Tuning a minibinder against a DUF2442 domain-containing protein from Accumulibacter sp.

Target sequence: MDWEVLEARVLEHGRFHVKFADGLEGTVRFAPTAYRGVFAKLRDPEMFRQLYVNGYFVTWPGELDLAPDAMHHFIKESGEWLLQ

Starting binder, 94 residues: GEEEEEERLLAELLDRYPNIIAYFGGKYRKFAELVKKYGYDEEVERIIRERLRDYVREYGVKDPEEEELLVDYLLERFKAFVEFMREIEERRRQ

Folding the sequences together gives this model.
Amino acid sequence: MDWEVLEARVLEHGRFHVKFADGLEGTVRFAPTAYRGVFAKLRDPEMFRQLYVNGYFVTWPGELDLAPDAMHHFIKESGEWLLQ
Amino acid sequence: GEEEEEERLLAELLDRYPNIIAYFGGKYRKFAELVKKYGYDEEVERIIRERLRDYVREYGVKDPEEEELLVDYLLERFKAFVEFMREIEERRRQ
Repeated sequence: MDWEVLEARVLEHGRFHVKFADGLEGTVRFAPTAYRGVFAKLRDPEMFRQLYVNGYFVTWPGELDLAPDAMHHFIKESGEWLLQ
Repeated sequence: GEEEEEERLLAELLDRYPNIIAYFGGKYRKFAELVKKYGYDEEVERIIRERLRDYVREYGVKDPEEEELLVDYLLERFKAFVEFMREIEERRRQ
């Protein structure tokens, strides 16, 4: 499976870079409208910076997992996954 | 055919409910714990489908046919994730 994440790094509030084991790299970006529901706390830049890779996920404290298959798909398609 | 029409409708649904995938990652973790504890059989799949219906409804999906299409899609995504986990675990045991 080509969804294995090797590393993720915060670039700025609402944007991070990710590198997959298959060599794919790209960015994930949160539109202002994305900070709702379980992601509402990430509107705080201090909370956003706590991003890490946990086993199979890019995630934040509180089990705010991003699906690695969706992330890989959108980055492969266009270089970026924009969450809205 | 029918598969092509379902694929087109699914693409439209995913455009309409874009966060349903983004927030779904947390369900992967919970469902994977269930599968690791009990295995994947018809009863576990039934439980997961029930949870997926609740999840899809939380996003405001009201049409039963759209709901079932999304539930089937998310279940297939989860099954692929289970295989992904097994591959990772296998490599790490070397």

The site on the target includes an aromatic strand patch at Tyr56 and Phe57, a run from Glu63 to Asp69 that mixes acidic and nonpolar residues, the N-terminal Met1 to Glu4, and the region around Arg36, Val38 and Phe39. The starting binder meets it with helices 2 and 4. All structures here are computed, and each effect I report comes from a model's assessment of the interface, with nothing measured. Mutations are always in the binder, and each candidate is compared with the baseline, the best design up to that point.

1. Arg77→Met is predicted to bind worse. In helix 4, the arginine lies against target Asp69 and forms a salt bridge with it, while methionine only grazes Ala67 and Asp69. A long nonpolar chain has no charge to offer a carboxylate, so the missing ion pair is the likely cost.

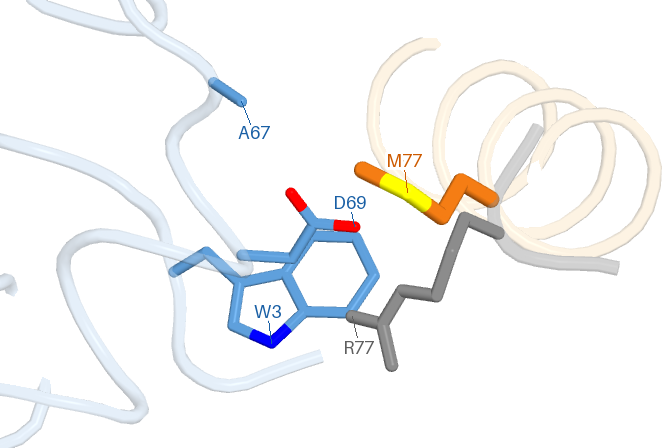
Arg77→Met near target Trp3, Ala67 and Asp69, with the old side chain in gray, the new one in orange and target residues in blue. Only one of the repeated predictions is pictured each time, with dashes for its possible hydrogen bonds; a bond that most other predictions lack is treated as absent in the text.

2. Arg29→Phe is predicted to be harmless, but no improvement, so arginine stays. This helix 2 arginine rests on target Phe57 and Glu63 and pairs with Asp65. Phenylalanine gives up the acidic partners and sits against Tyr56 and Phe57. Nearby, binder residues 22 and 24 gain backbone hydrogen bonds to target Ala67 and Asp65, though Tyr23 and Tyr28 lose some contacts. The gains and losses may simply cancel.

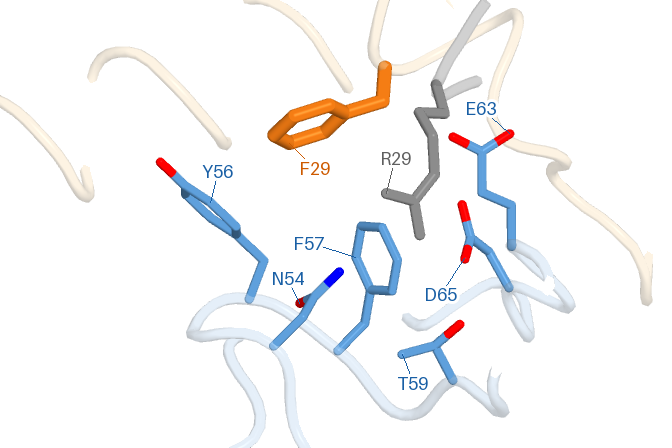
Arg29→Phe with target Tyr56, Phe57, Glu63 and Asp65.

3. With Phe84→Ile, the design is expected to be a weaker binder. From helix 4, the phenyl ring spans target Met1, Trp3, Glu4 and Tyr56, whereas isoleucine keeps only Met1 and Trp3. The shorter, branched side chain is still hydrophobic, but it seems unable to connect the target's N-terminus with Tyr56.

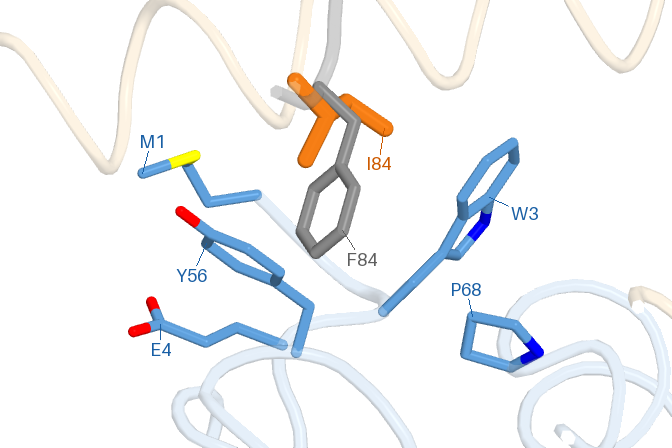
Phe84→Ile with target Met1, Trp3, Glu4 and Tyr56.

4. Asn19→Leu is predicted to bind better and becomes the baseline. The asparagine, in helix 2, hardly reaches target Arg36 and Gln84. Leucine settles against both, and against Ala34, Phe39 and Leu83. Binder Ala22 also picks up Phe39, Leu83 and a backbone hydrogen bond to Ala67. Covering this largely nonpolar patch with a matching side chain probably outweighs the loss of Tyr23's hydrogen bond to the target's Arg36 backbone and some of Tyr28's packing.

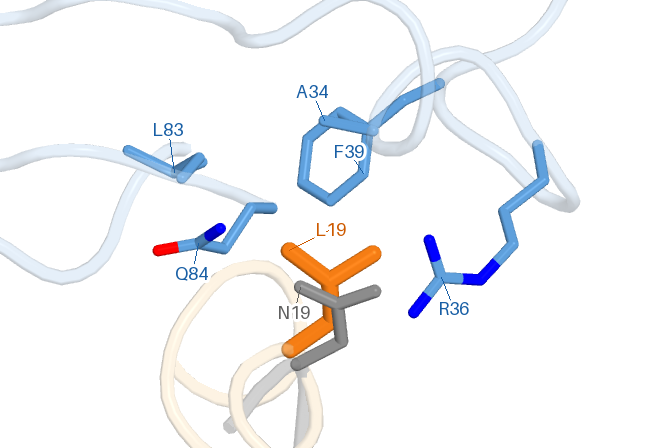
Asn19→Leu with target Ala34, Arg36, Phe39, Leu83 and Gln84.

5. Phe84→Met, on the Leu19 baseline, is predicted to be harmful. Like isoleucine, methionine holds target Met1 and Trp3 but lets go of Glu4 and Tyr56. Binder Phe81 gains contact with Trp3, without rescuing the result. A flexible, unbranched chain fails in the same way as a branched one, which suggests that the breadth of the ring matters.

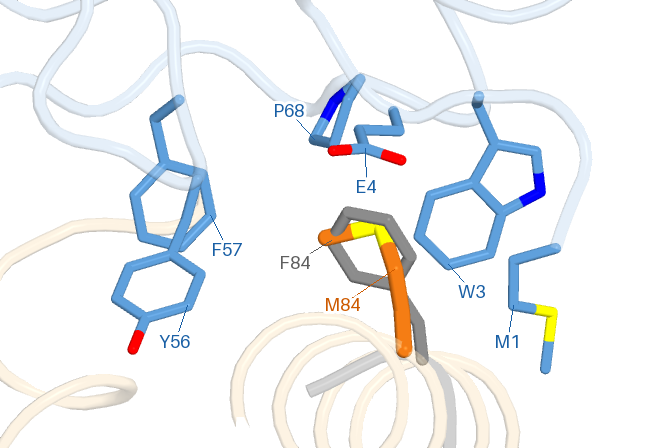
Phe84→Met with target Met1, Trp3, Glu4 and Tyr56.

6. Phe81→Pro is predicted to bind far worse. This helix 4 ring lies against target Phe57 and Pro68, and proline makes no lasting contact with the target. Binder Ile21 also comes away from target Phe74. There are two plausible costs: a hydrophobic contact disappears, and proline, which lacks a backbone NH, tends to disrupt a helix. This candidate cannot separate them.

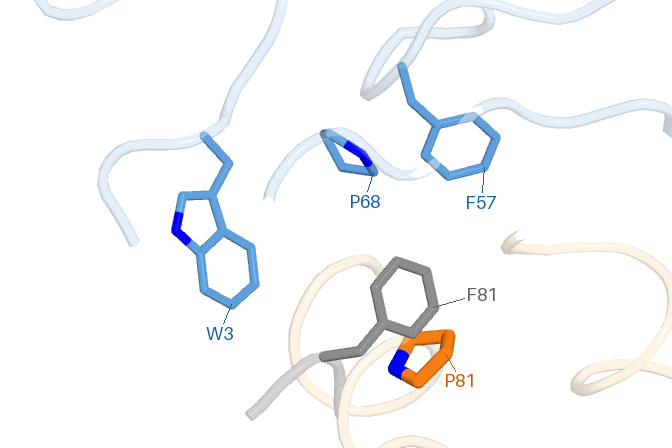
Phe81→Pro with target Trp3, Phe57 and Pro68.

7. Phe84→Lys is expected to give a much weaker binder. Lysine does find partners, with a hydrogen bond to the backbone of target Met1, a salt bridge to Asp2, and packing against Asp2 and Trp3. However, it too abandons Glu4 and Tyr56. My reading is that polar bonds to a chain end are poor compensation for a ring seated between Trp3 and Tyr56.

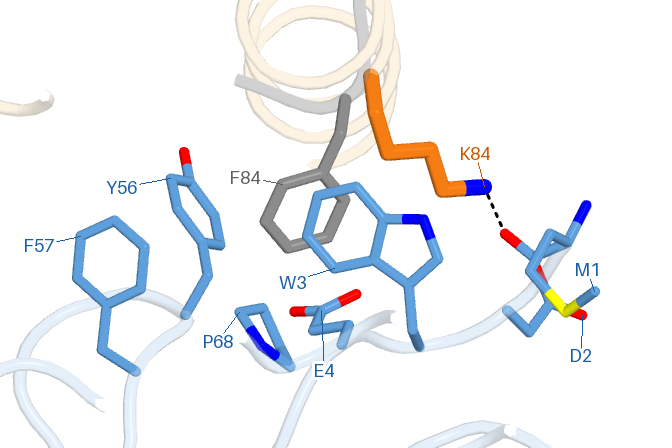
Phe84→Lys with target Met1, Asp2, Trp3, Glu4 and Tyr56.

8. Ala22→Met leaves predicted binding about the same, and alanine is kept. Either residue at this helix 2 position touches target Phe39, Trp81 and Leu83 and makes the backbone hydrogen bond to Ala67. Meanwhile, binder Leu19 loses Ala34, Leu83 and Gln84. The larger side chain reaches no new partner, so its extra bulk appears to buy nothing.

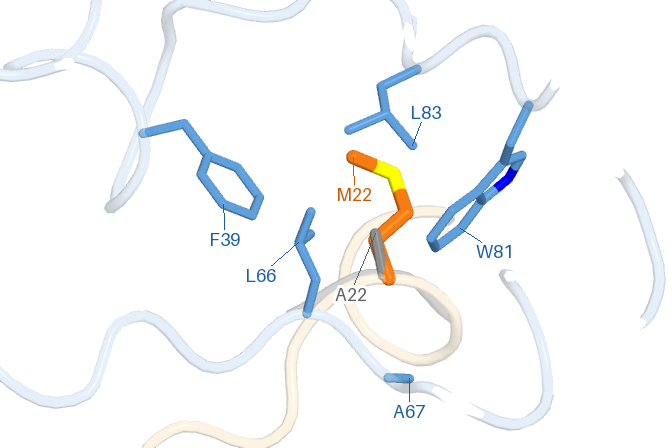
Ala22→Met with target Phe39, Ala67, Trp81 and Leu83.

9. For Arg91→Tyr, the prediction is much worse binding. Near the end of helix 4, arginine forms a salt bridge with target Glu4, while tyrosine finds no stable partner. Neighboring Arg92 also loses its hydrogen bond to the backbone of target Gly55. Removing a positive charge from beside an acidic residue is the likely problem, and a new contact between binder Phe24 and target Phe57 does not make up for it.

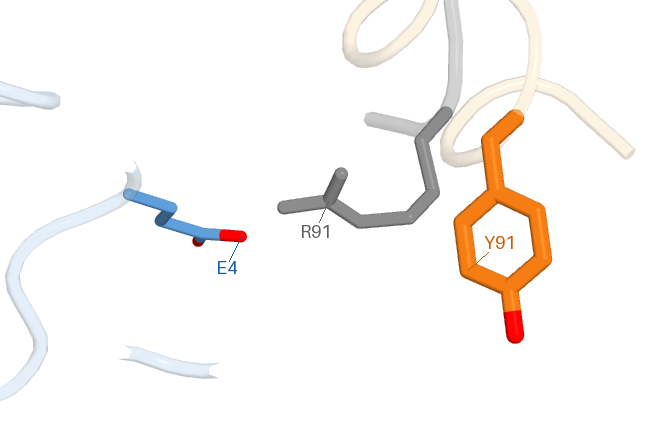
Arg91→Tyr with target Glu4.

10. Gly26→Ser is predicted to be helpful, and it joins Leu19 in the baseline. The helix 2 glycine just brushes target Glu63 and Asp65, and serine is similarly marginal against Val38, Leu64 and Asp65, so direct contact explains little. Binder Tyr28 regains target Phe57 and Ala67 and its hydrogen bond to Asp69, while Leu19, Ala22 and Tyr23 each give something up. Serine may restrict the backbone in a way that seats Tyr28 better.

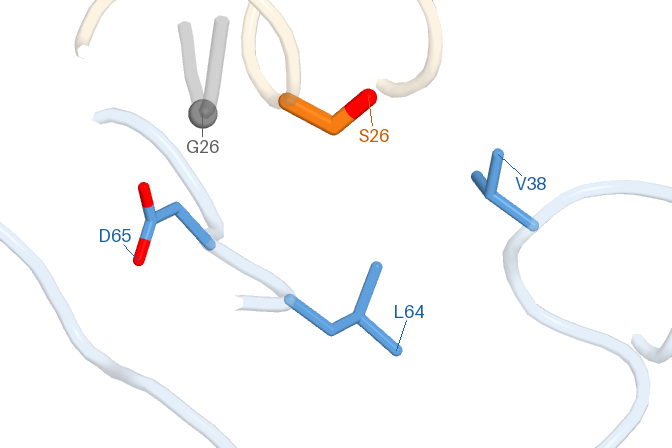
Gly26→Ser with target Val38, Leu64 and Asp65.

11. Arg29→Tyr, now on the Leu19/Ser26 baseline, is predicted to bind far worse. The salt bridge to target Asp65 and the packing on Phe57 and Glu63 all go, leaving only a glancing contact with Tyr56. Binder Tyr28 also slips off Phe57 and Ala67. Unlike phenylalanine earlier, this ring seems to get little in exchange for the charge. The baselines differ, though, so the hydroxyl cannot be blamed with confidence.

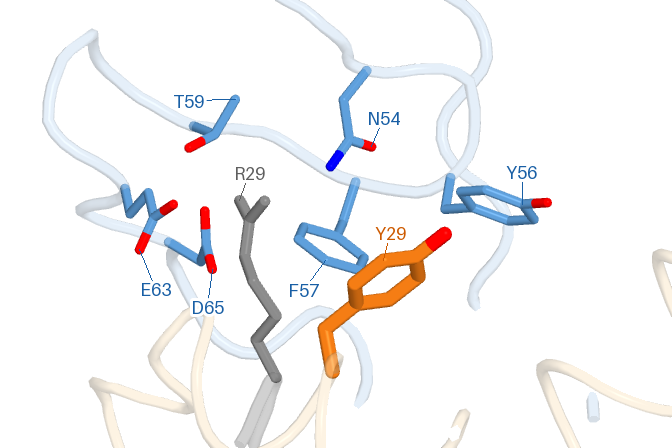
Arg29→Tyr with target Tyr56, Phe57, Glu63 and Asp65.

12. Ala80→Ile is expected to make a weaker binder. Alanine in helix 4 scarcely meets target Trp3, whereas isoleucine presses against both Trp3 and Met1, with no contacts lost elsewhere. The contacts do not explain the drop. Isoleucine branches close to the backbone and favors helices less than alanine does, which is one possible cause.

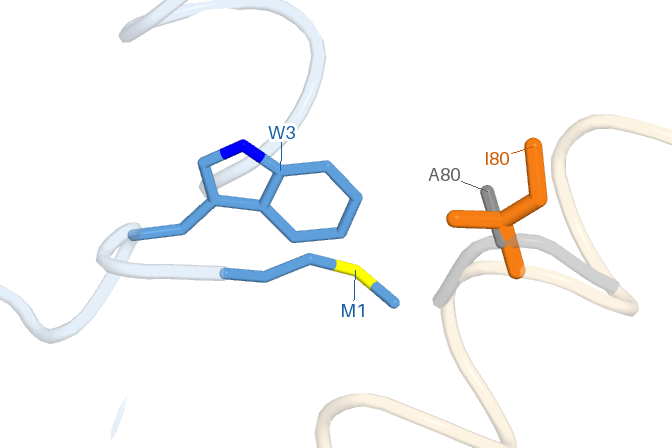
Ala80→Ile with target Met1 and Trp3.

13. Ile88→Lys makes no real difference to predicted binding and is not carried forward. Lysine keeps this helix 4 position's packing on target Glu4 and Tyr56 and adds a salt bridge to Glu4. At the same time, binder Arg92 loses its own bridge to Glu4, and Glu87 loses its hydrogen bond to Met1. It looks as though the ion pair has just moved from one binder residue to another.

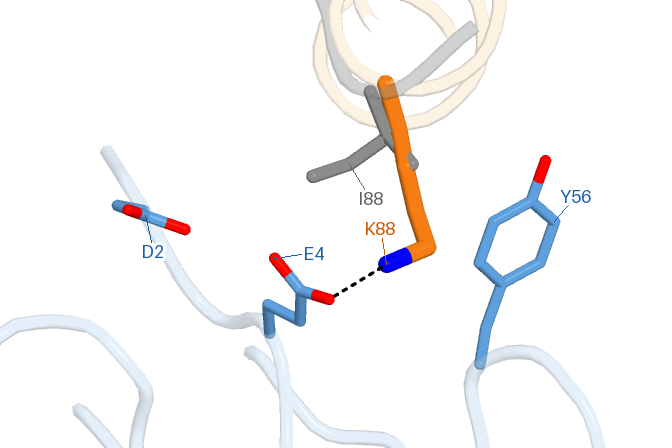
Ile88→Lys with target Asp2, Glu4 and Tyr56.

14. Phe81→Tyr is predicted to be very harmful. In this baseline, phenylalanine touches target Tyr56, Phe57 and Pro68. Tyrosine keeps Pro68 but trades the other rings for Trp3 and Asp69, and hydrogen bonds to Asp69. Binder Tyr28 loses Phe57 and Ala67 as well. The hydroxyl's need for a polar partner may draw the ring off the aromatic patch. Proline also lost Phe57, which points to that contact as worth protecting.

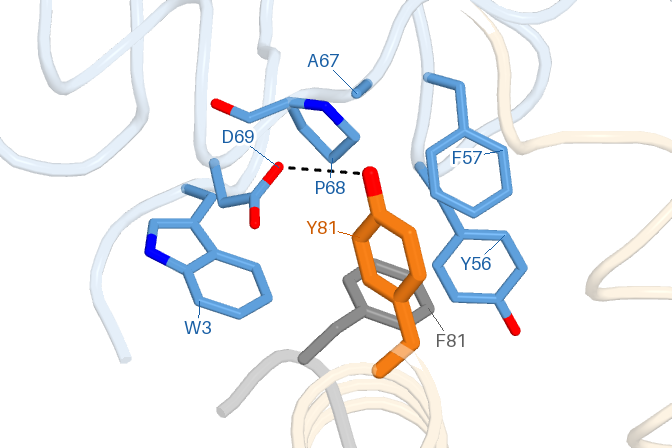
Phe81→Tyr with target Trp3, Tyr56, Phe57, Pro68 and Asp69.

15. Ile21→Glu is predicted to bind about as well as the baseline, which therefore stays. Both side chains lean on target Phe74 from helix 2, and the other contacts are unchanged. Tolerance of a charge suggests a partly exposed position, where glutamate's methylene groups can touch the ring while its carboxylate faces water.

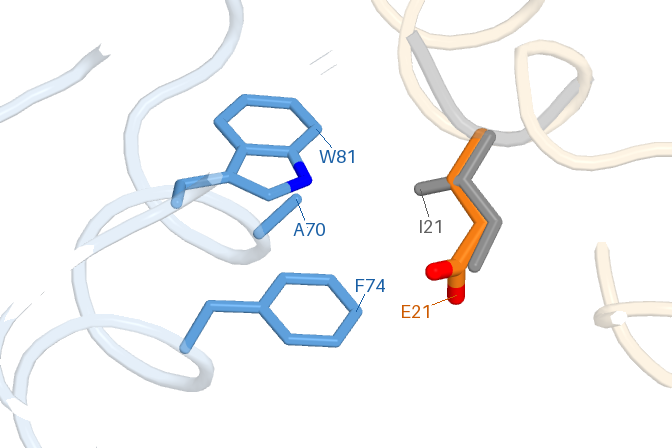
Ile21→Glu with target Ala70, Phe74 and Trp81.

16. Arg29→Met is predicted to bind worse. Methionine retains target Phe57 but loses Glu63 and the Asp65 salt bridge, and binder Tyr28 again leaves Phe57 and Ala67. Across the replacements here, outcomes seem to follow how much aromatic packing offsets the lost charge. Phenylalanine held both Tyr56 and Phe57 and broke even, methionine holds only Phe57, and tyrosine held neither firmly.

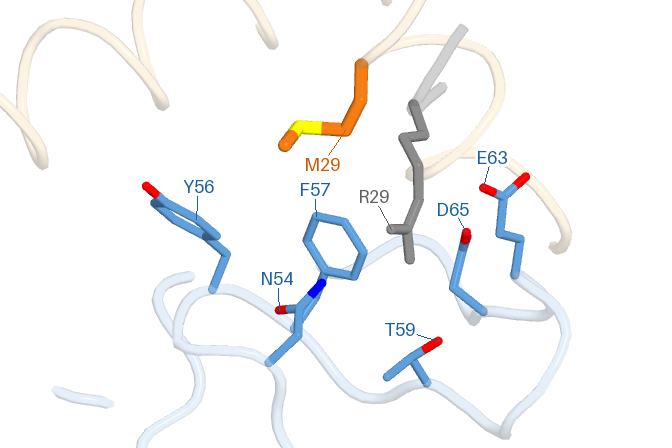
Arg29→Met with target Tyr56, Phe57, Glu63 and Asp65.

17. With Glu87→Tyr, a much weaker binder is expected. The helix 4 glutamate hydrogen bonds to the backbone of target Met1, and tyrosine merely rests against that residue. Over in helix 2, Leu19 loses target Phe39 and Leu83 and Ala22 loses Phe39, although Tyr23 gains Phe39 and a hydrogen bond to Ala34. Glu87's bond also vanished with Lys88 at no net cost, so the wider rearrangement may matter more than that bond alone.

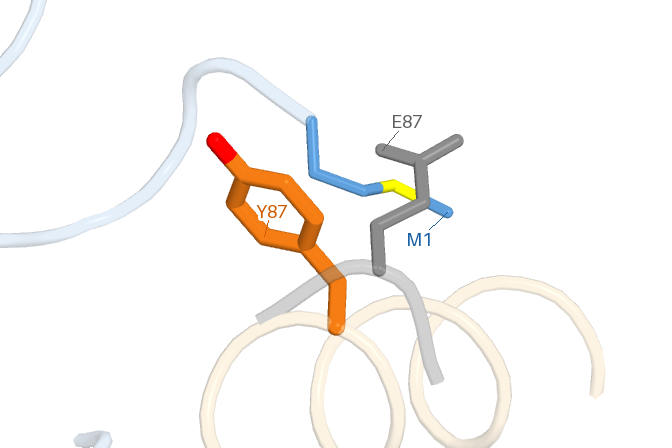
Glu87→Tyr with target Met1.

18. Ala22→Ile is predicted to bind far worse. Isoleucine keeps target Phe39, Trp81 and Leu83 and restores the backbone hydrogen bond to Ala67, but binder Pro18 loses Gln84 and Leu19 loses Ala34 and Leu83. Methionine disturbed Leu19 similarly without a penalty on the earlier baseline, so these losses are not a full explanation. Perhaps a flexible chain can adapt to this spot while a β-branched one crowds it.

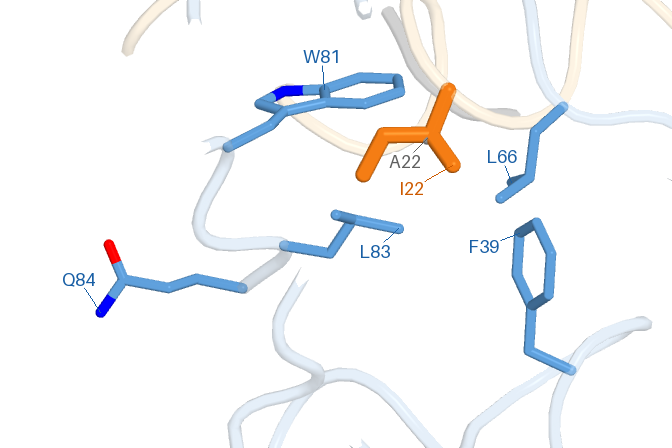
Ala22→Ile with target Phe39, Leu66, Trp81 and Leu83.

19. Tyr23→Phe is predicted to be very harmful. The helix 2 tyrosine contacts target Val38, and phenylalanine adds Phe39 and Leu64, with new backbone hydrogen bonds from binder residues 22 and 24. In exchange, Ala22 loses target Leu83, and Tyr28 loses Phe57 and Ala67. Helix 2 may sit less favorably, but the contacts leave the size of the drop unexplained, since the tyrosine shows no hydrogen bond to the target in this baseline.

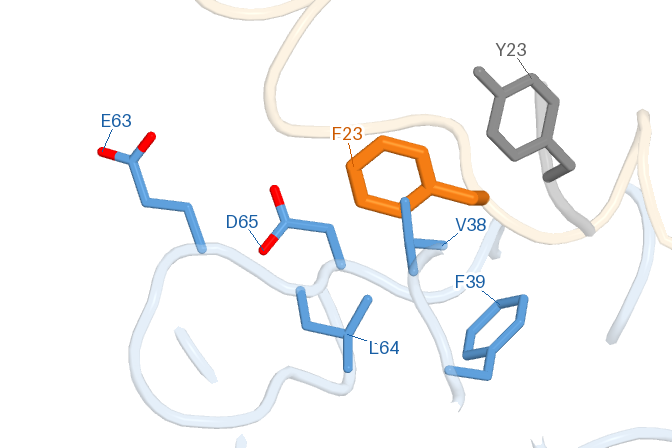
Tyr23→Phe with target Val38, Phe39, Leu64 and Asp65.

The best design overall is Asn19→Leu/Gly26→Ser, which is predicted to bind far better than the start and has a confidently modelled interface.

Final binder sequence: GEEEEEERLLAELLDRYPLIIAYFGSKYRKFAELVKKYGYDEEVERIIRERLRDYVREYGVKDPEEEELLVDYLLERFKAFVEFMREIEERRRQ

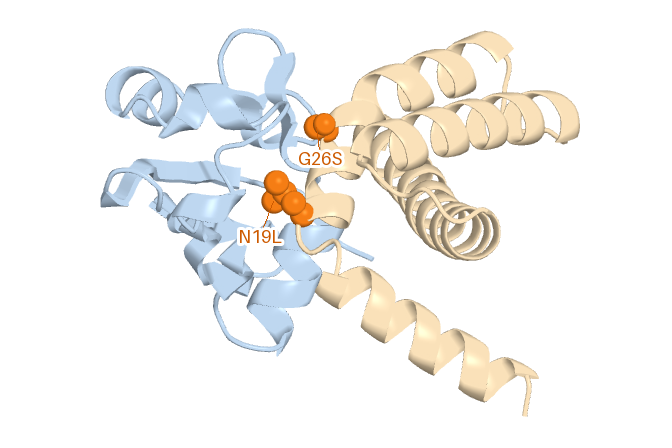
The final complex, with the target in pale blue, the binder in pale orange and the side chains that differ from the start as orange spheres.

So what does this target want? In helix 2, the predictions favor leucine at binder position 19 to cover target Ala34, Phe39 and Leu83, with alanine at 22 beside it and methionine tolerated there. They favor tyrosine at 23 and serine over glycine at 26, which may help seat Tyr28 on target Phe57, Ala67 and Asp69. In helix 4, they favor phenylalanine at both 81 and 84, together covering target Trp3, Tyr56, Phe57 and Pro68.

Around that core, the predictions favor positive charges facing the target's acids: Arg29 for Asp65, Arg77 for Asp69, and arginine near Glu4. Arg91 is worth keeping, although Arg92 makes that bridge in the final model. Glu87 is preferred to tyrosine next to target Met1. There is more latitude at binder positions 21 and 88, which accept glutamate and lysine respectively.

The predictions argue against isoleucine in place of the alanines at 22 and 80, proline or tyrosine at 81, and non-aromatic side chains at 84. They also discourage giving up a salt bridge unless substantial packing replaces it. Several candidates gain a contact or a hydrogen bond and are still predicted to bind worse, so weigh each new interaction against what it displaces.